Designing a minibinder against a PAS domain-containing protein

The target is a PAS domain-containing protein from Thalassobaculaceae, and the sequence used here may be just one of its domains. The site is a hydrophobic patch formed by helices and strands, with polar and charged residues around it.

Target sequence: MKDRPVDPAWVEPTDAELDAAANALIGGCPPARLSPDCLACFFATSPDQLENEKLSFLFSYWQKHTDPQTGHQTRAEFDMLTLLPAVGNIMILDVLRDGFDARYRLYGTGVATHAGRDWTGETVSEMNRTTRNNLALMYRSIYLAAYRARRPIYSLHRSPDWVGAKCWRRVVLPMTYEGDVCSQFIVGNIPVDPFELSPEERARQQARVRKAST

Starting minibinder, 74 residues: MSKREELDELKAPIAQELSDFRSSSGDSDDSNEVRDLLNLFRYVLDDPDRSPEEVFRFIQKFRDQLKRLRRRNR

Predicted complex (target, then binder):
């Protein structure tokens, strides 16, 4: 990890860049708009779209406990112990700066093992600066889009250079407890070897790139 | 004593129970499960927006989970 090359050209995304990318995602942009390493990114509407049992479980639990009229969850009814089968693959973040940043509050050991560090207590922006994360625009624009839309987002992307896992399947579950303001994300994270991606996953990526290019 | 201060006094005994359990399990892969449980415990108890009633209910369920884990790993 400490022998990892530092990218001298790395520049932190600005709020204007994050705003534009989040709005593009909400408008249905191709994954490449967020990063050349983003292979899929869309608002999930069913557990079957997530292609992993733990992610499907998390989405289904979120959906069951989301009021269909308000989009809200209730803290007392959202039982954190029910999430134990997936907790090693979960991150929980508190939203900061109206969705432009977030702070890690829970960082599952399965995620930490592949990330090489437990980032609990740090912000996403602090993590990005420390690592000079080439995926900073993608990560933060997805969080901002989930904050604004208050809808789950699935993504599949190649890992940052220092991470042991080559790819990640992720679901970002926005939590809105009061009013219309998302205050928290529950994020499921599944490491995937790129050579294990199905031909259908690769084909969907290619079709999305072609459609967005027209 | 505030309800938040009462909850803070409950933290140490439960953290000690988890520490004792982790020590008896050694440094195996089972220790990741205990670490994830500790992280979840801290996350719930450190949340200022949860009512004391919610936290007390969580603590009751959490202790039951610890007892089941200890029996499984005997």
């Amino acid at each position: 990890m400490k022998d990892r090359p530092v990218d001298p050209a790395w520049v932190e995304p600005t709020d204007a860049e994050l705003d534009a990318a989040a709005n593009a995602l909400i408008g249905g942009c191709p994954p490449a708009r967020l990063s050349p390493d983003c292979l899929a990114c869309f608002f999930a509407t069913s557990p079957d779209q997530l292609e992993n049992e733990k992610l499907s479980f998390l989405f289904s639990y979120w959906q069951k406990h989301t009021d269909p009229q308000t989009g809200h969850q209730t803290r007392a009814e959202f039982d954190m112990l029910t999430l134990l089968p997936a907790v090693g693959n979960i991150m929980i973040l508190d939203v900061l700066r109206d969705g432009f940043d977030a702070r890690y509050r829970l960082y599952g050991t399965g995620v930490a093992t592949h990330a090489g560090r437990d980032w609990t207590g740090e912000t996403v922006s602090e993590m990005n600066r420390t690592t000079r994360n080439n995926l900073a625009l993608m990560y933060r624009s997805i969080y901002l889009a989930a904050y604004r839309a208050r809808r789950p987002i699935y993504s599949l992307h190649r890992s940052p250079d220092w991470v042991g896992a080559k790819c990640w399947r992720r679901v970002v579950l926005p939590m809105t407890y009061e009013g219309d303001v998302c205050s928290q994300f529950i994020v499921g994270n599944i490491p995937v070897d790129p050579f294990e991606l199905s031909p259908e996953e690769r084909a969907r990526q290619q079709a999305r790139v072609r459609k967005a290019s027209t | 004593m505030s309800k938040r201060e009462e909850l803070d006094e409950l933290k140490a005994p439960i953290a000690q129970e988890l520490s004792d359990f982790r020590s008896s399990s050694g440094d195996s892969d089972d220790s990741n499960e205990v670490r994830d449980l500790l992280n979840l415990f801290r996350y719930v108890l450190d949340d200022p927006d949860r009512s004391p009633e919610e936290v007390f209910r969580f603590i009751q369920k959490f202790r039951d989970q610890l007892k089941r884990l200890r029996r499984r790993n005997r």

All structures and outcomes here are computed predictions, so experiments might show different effects on binding.

At the start, the binder's second helix lays L37, L40, Y43 and V44 across a surface that includes target M80, L81, L84, I92 and L106. Earlier in that helix, binder D36 hydrogen-bonds to target T109. The loop after the helix faces target R75. The binder's third helix covers target L81 with F58 and F62, while its K61 forms a salt bridge with target D79. Each candidate makes replacements in the binder, starting from the best design so far, and is compared with that design.

1. L37H, Y43F, D49G and R50Y together rank higher than the start. Binder F43 keeps the tyrosine's packing, loses its hydrogen bond to target Q184, and makes a backbone hydrogen bond to target R105. In the loop, G49 gives up a salt bridge with target R75, but Y50 rests against that arginine where a like charge used to sit. Binder H37 still meets target L84. Relief of repulsion may help, though no replacement is isolated. All four are carried forward.

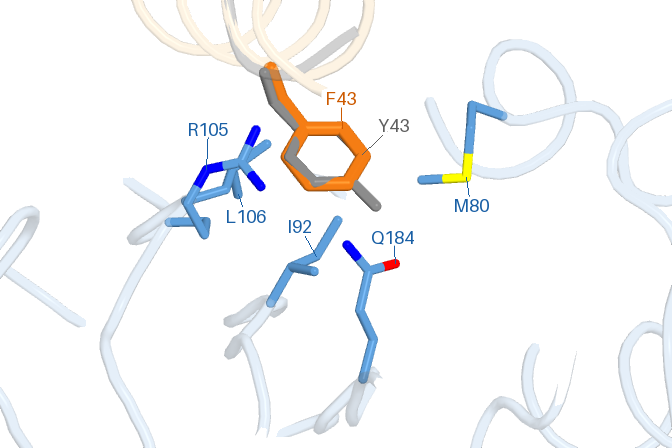
Y43F among target M80, I92, R105, L106 and Q184, with the old side chain gray, the new one orange and target residues blue. In every panel, a dashed line is a polar contact in that particular model; the text follows the consensus of the predictions, so the two can differ.

2. R35K, D36N, F43W and E54Q are predicted to weaken binding greatly. In the second helix, W43 reaches target Q184 but loses target L106 and the backbone hydrogen bond to target R105. Binder K35 and N36 preserve the earlier contacts, and Q54 gains a hydrogen bond to the backbone of target R75. The larger ring may fit poorly, or losing the charge of binder D36 may matter.

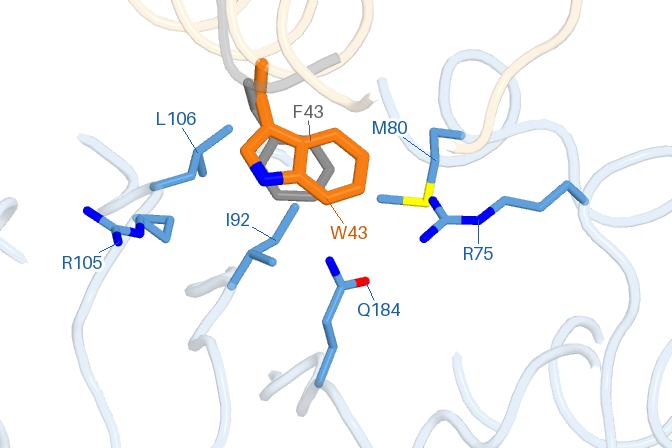
F43W with target M80, I92, R105, L106 and Q184.

3. With L40K and D46K, the candidate ranks far lower. Binder L40 had been nestled among target M80, L81, L84 and L106, whereas D46 only grazed target R105. The candidate cannot be placed reliably on the target, so its contacts are unknown. A likely cause is the cost of burying a charged lysine among hydrophobic side chains.

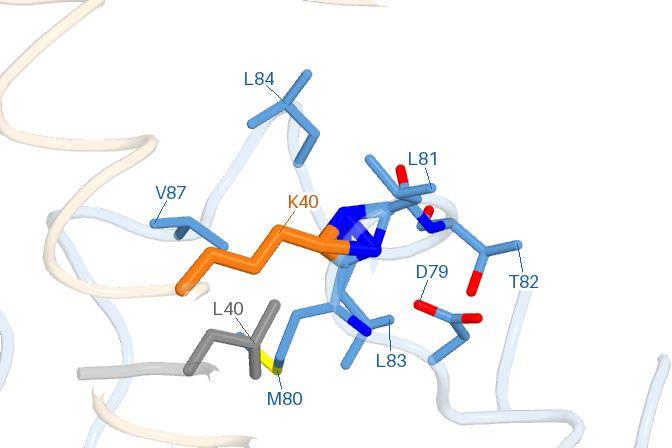
L40K near target M80, L81, L84 and V87.

4. H37L, L40V, D46E and Q65V leave the ranking about the same. The shorter V40 contacts target V87 in place of the leucine's broad patch. Binder L37 and V65 maintain packing on target L84, and E46 stays at the margin. Greater hydrophobicity at binder positions 37 and 65 might offset the smaller side chain at 40. These replacements are not kept.

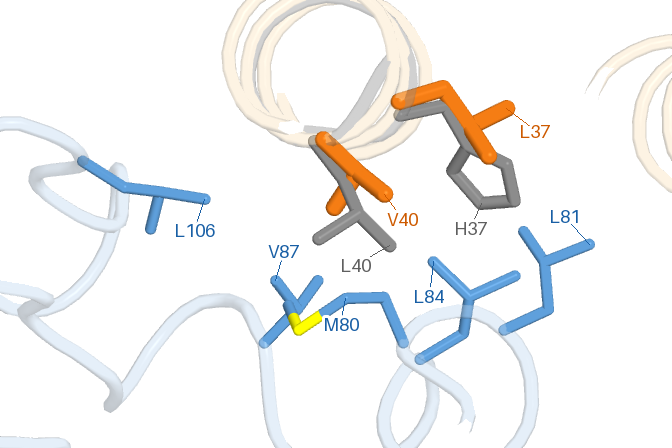
L40V and H37L beside target M80, L81, L84, V87 and L106.

5. R35F, D36N, H37F and K61Y are predicted to destabilize the complex severely. Previously, binder R35 and D36 engaged target T109, H37 lay against target L84, and K61 paired with target D79. Tyrosine cannot form that salt bridge, and the added rings may crowd the interface. With no dependable structure for this candidate, the causes cannot be separated.

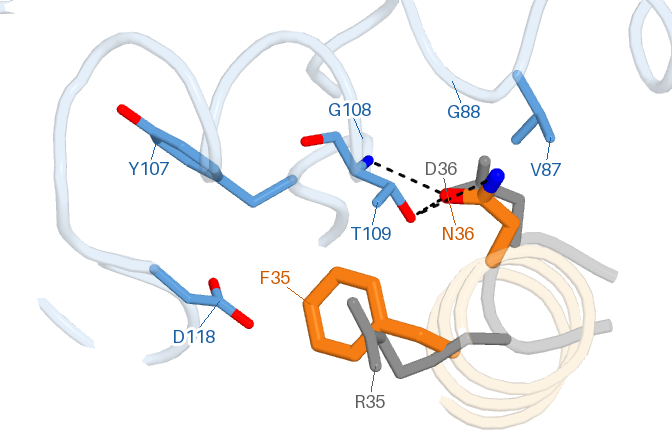
D36N and R35F near target V87, G88, G108 and T109.

6. The candidate with D36G, Y50F, R57L and F58L ranks much lower. Its placement is uncertain, but glycine removes the side chain that touched target V87 and hydrogen-bonded to target T109, and it also tends to loosen helices. The other replacements alter the rings resting on target R75 and L81, along with a residue that only skimmed target A76, so they could share the cost.

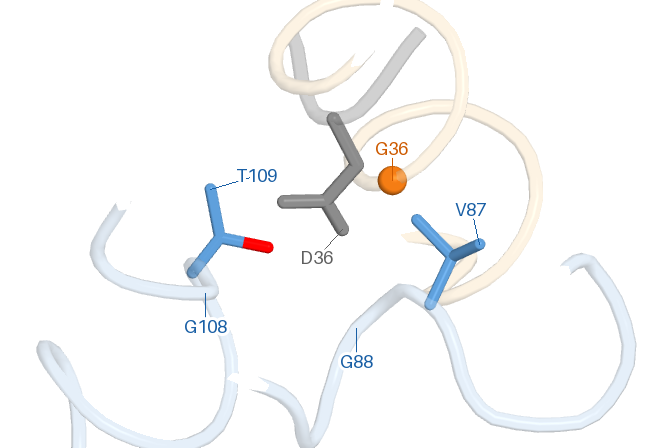
D36G beside target V87, G88, G108 and T109.

7. R35L and K61L are predicted to weaken binding. The leucines preserve packing against target T109 and L81, respectively, but the third helix loses its salt bridge with target D79. Binder L40 and Q65 also slip off target L81, while some contacts form elsewhere. Hydrophobic contact appears to be a poor substitute for the charge pair, although R35L may contribute.

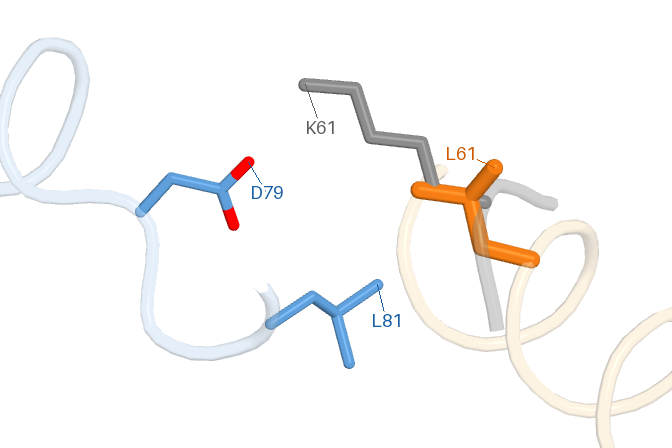
K61L with target D79 and L81.

8. Reversing the same charges with R35E and K61E also ranks lower. Packing against target T109 and L81 again survives, and the salt bridge again disappears. Binder E61 now puts an acid near target D79. Together with candidate 7, this suggests that positive charge is useful at one or both binder positions.

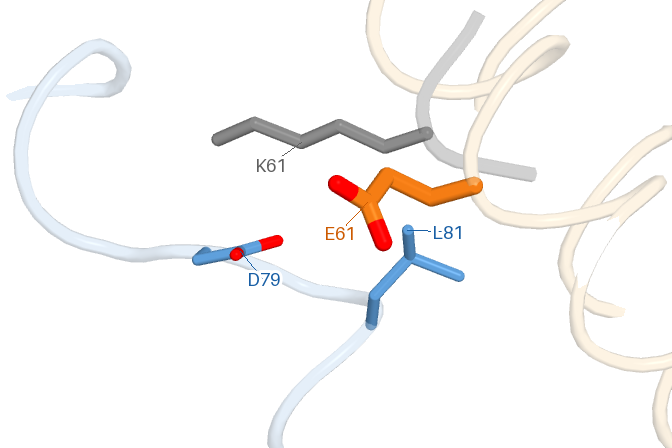
K61E with target D79 and L81.

9. D47Q and F62A are predicted to stabilize the complex. In the loop, Q47 retains the aspartate's hydrogen bond to target Q184 but drops its salt bridge with target R75, which now bonds to the backbone of binder P48. In the third helix, A62 largely withdraws from target L81, and binder F41 makes contact there. Binder L40 trades target L81 for V87, and binder F43 loses its backbone hydrogen bond. Removing a bulky ring may let the helices settle differently, but either replacement could be responsible. Both enter the best design so far.

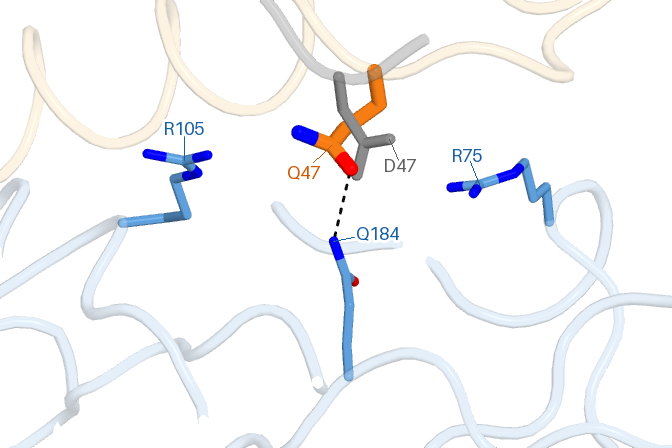
D47Q among target R75, R105 and Q184.

10. D36M, P48Y, Y50D and K61T rank far below the new best design so far. No trustworthy arrangement of the complex emerges. Methionine cannot reproduce the aspartate's hydrogen bonds to target T109, threonine has no charge to offer target D79, and both replaced loop residues had engaged target R75. Disturbing several anchors together may explain the size of the drop.

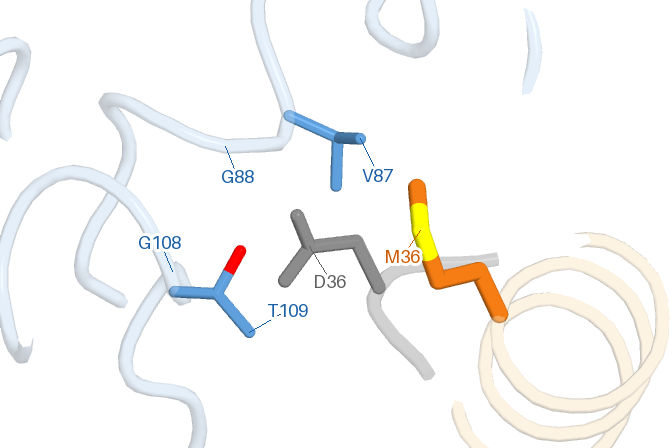
D36M, laid onto the earlier design's pose, near target V87, G88, G108 and T109.

11. L40F, F43Y, V44G and Q47L are predicted to weaken binding sharply. Binder F40 adds contact with target L81, and Y43 hydrogen-bonds to target Q184. Meanwhile, G44 loses the valine's contact with target M80, and L47 exchanges its bond to target Q184 for packing on that methionine. These trades do not readily explain so large a loss. Glycine may destabilize the second helix, or the ring at binder position 40 may be too bulky.

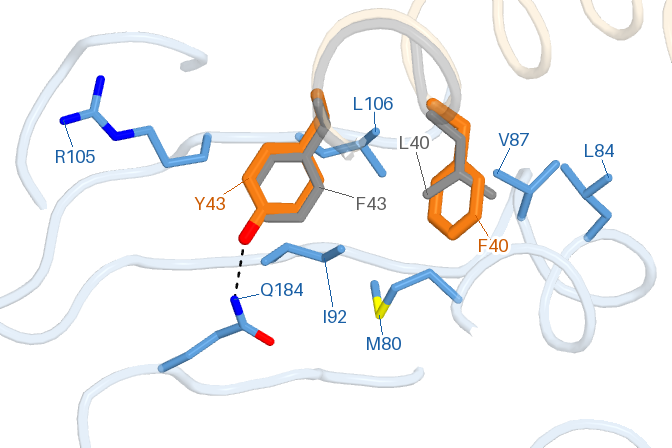
L40F and F43Y among target M80, L84, V87, L106 and Q184.

12. A candidate carrying V44M, Y50Q, E54Q and F58Y ranks much lower. Binder M44 and Y58 still meet target M80 and L81, but Q50 and Q54 keep little of the earlier packing on target R75 and A76. Target D79 switches its salt bridge from binder K61 to R57, while binder F43 loses target L106 and binder Q65 loses target L84. The cost seems to be spread over the interface.

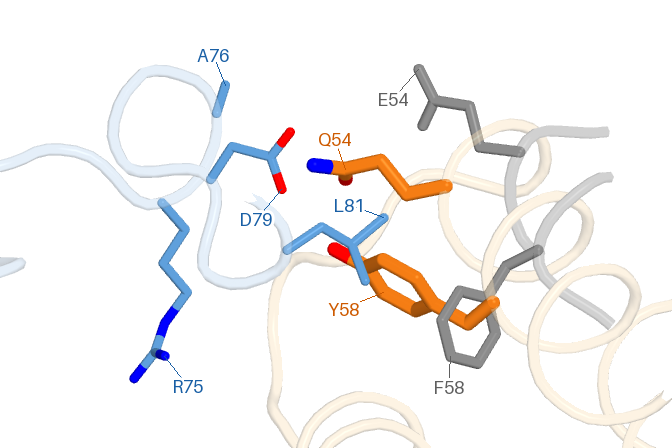
E54Q and F58Y near target R75, A76, D79 and L81, with the old binder laid onto the new pose.

13. N39K and Q47D leave predicted binding essentially unchanged. Binder N39 had hardly reached target L106. The lysine lies against it, hydrogen-bonds to the backbone of target Y107 and pairs with target D118, while binder D47 restores the salt bridge with target R75. However, binder R35, F43 and P48 each give up contact. Those losses, or the cost of stripping water from charged groups, may cancel the gains. Neither replacement is kept.

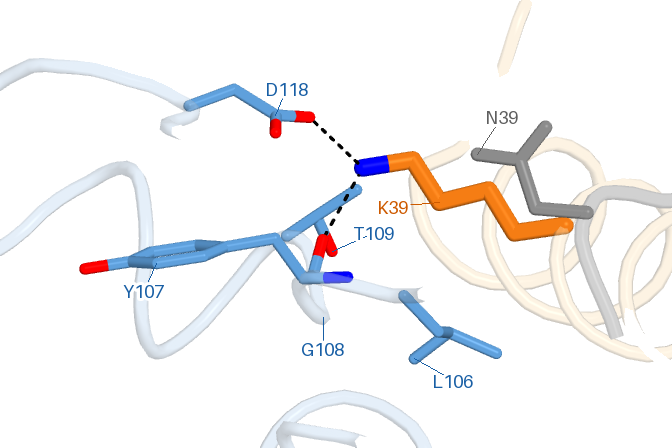
N39K beside target L106, Y107 and D118.

14. L40I, P48M, E54D and K61R are predicted to destabilize the complex greatly. The binder shifts, bringing its V44 and M48 against target E77. Binder I40 loses target M80, D54 and R61 make no stable contact, and binder Y50 and F58 leave target R75 and L81. Isoleucine branches closer to the backbone than leucine and may fit differently, but the shift cannot be traced to one replacement.

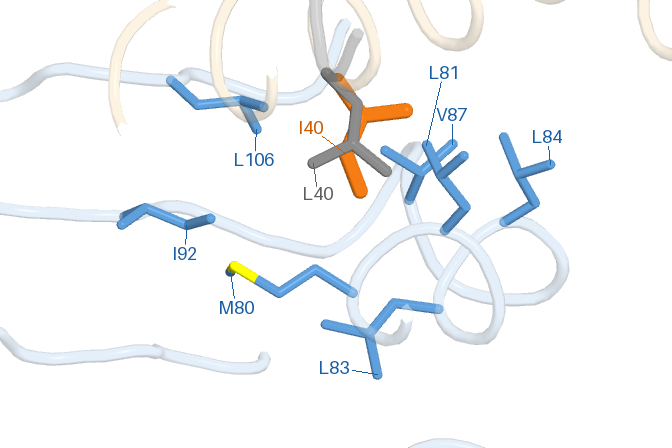
L40I among target M80, L81, L84, V87 and L106.

15. L40V with Q47D ranks lower. Binder V40 still touches target M80, L84 and V87, but both it and binder F43 lose target L106. Binder D47 regains its salt bridge with target R75 as the P48 backbone bond disappears. The valine's shorter reach is a plausible cause, though its tolerance in candidate 4 suggests that any cost depends on the surrounding residues.

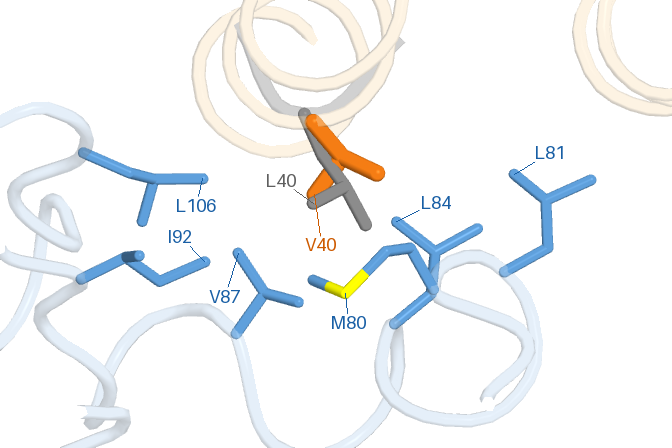
L40V among target M80, L84, V87 and L106.

16. Combining N39K with K61R is predicted to weaken binding. Binder K39 gains the same partners as in candidate 13, and R61 preserves both the salt bridge with target D79 and the packing on target L81. The contacts do not explain the decline. Arginine may suit this position less well than lysine, but it is never tested alone.

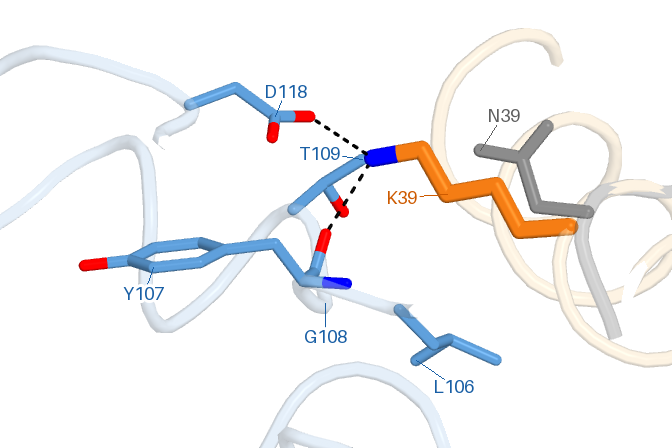
N39K with target L106, Y107, G108, T109 and D118.

17. R35E and F41L rank far lower. Binder E35 still rests on target T109, whereas L41, also in the second helix, loses the phenylalanine's contact with target L81, which binder L40 now touches. R35E accompanied a smaller decline in candidate 8, so the lost ring may matter here, perhaps especially once binder F62 has become alanine. The charge reversal could also contribute.

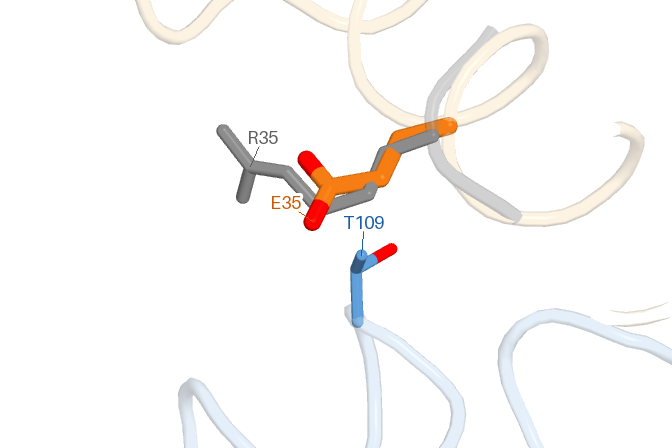
R35E beside target T109.

18. D36N, N39D, F41L and P48L are predicted to weaken binding severely. The replaced residues include the binder's hydrogen-bond partner for target T109, its ring against target L81 and the proline whose backbone bonded to target R75. The new contacts cannot be assigned with confidence. D36N and F41L have each appeared in other large declines, which casts suspicion on both without isolating either.

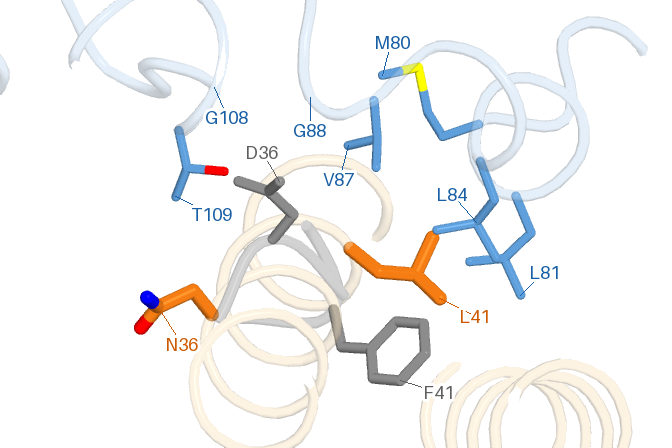
D36N and F41L, laid onto the earlier design's pose, near target L81, L84, V87 and T109.

The best design overall is candidate 9, which ranks far higher than the start. It carries L37H, Y43F, D47Q, D49G, R50Y and F62A.

Final sequence: MSKREELDELKAPIAQELSDFRSSSGDSDDSNEVRDHLNLFRFVLDQPGYSPEEVFRFIQKARDQLKRLRRRNR

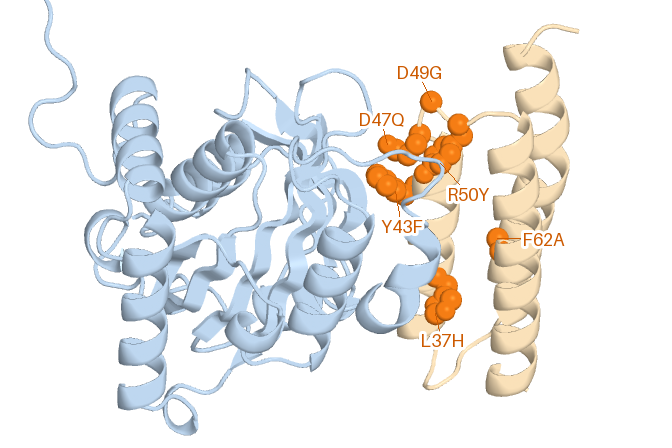
The whole final complex, with the target pale blue, the binder pale orange and side chains that differ from the start as orange spheres.

For this target, the predictions favor a closely fitted hydrophobic face on the binder's second helix. Binder L40 sits among target M80, L84, V87 and L106, and binder F43 covers target M80, I92, R105 and L106. Binder V44 adds contact with target M80, while binder F41 and, from the third helix, F58 meet target L81. A small residue suffices at binder position 62 in this setting.

Around that core, they favor particular polar partners: aspartate at binder position 36 for target T109, lysine at 61 for target D79, and a hydrogen-bonding side chain at 47 for target Q184. Facing target R75, the preferred binder loop offers the backbone of P48 and the uncharged ring of Y50.

The predictions argue against a charge at binder position 40, glycine in the contacting helix, larger rings in the core and replacement of binder D36 or K61. Even conservative substitutions can accompany large losses, and extra salt bridges need not raise the ranking. Because every candidate combines replacements, these preferences are inferences from recurring patterns.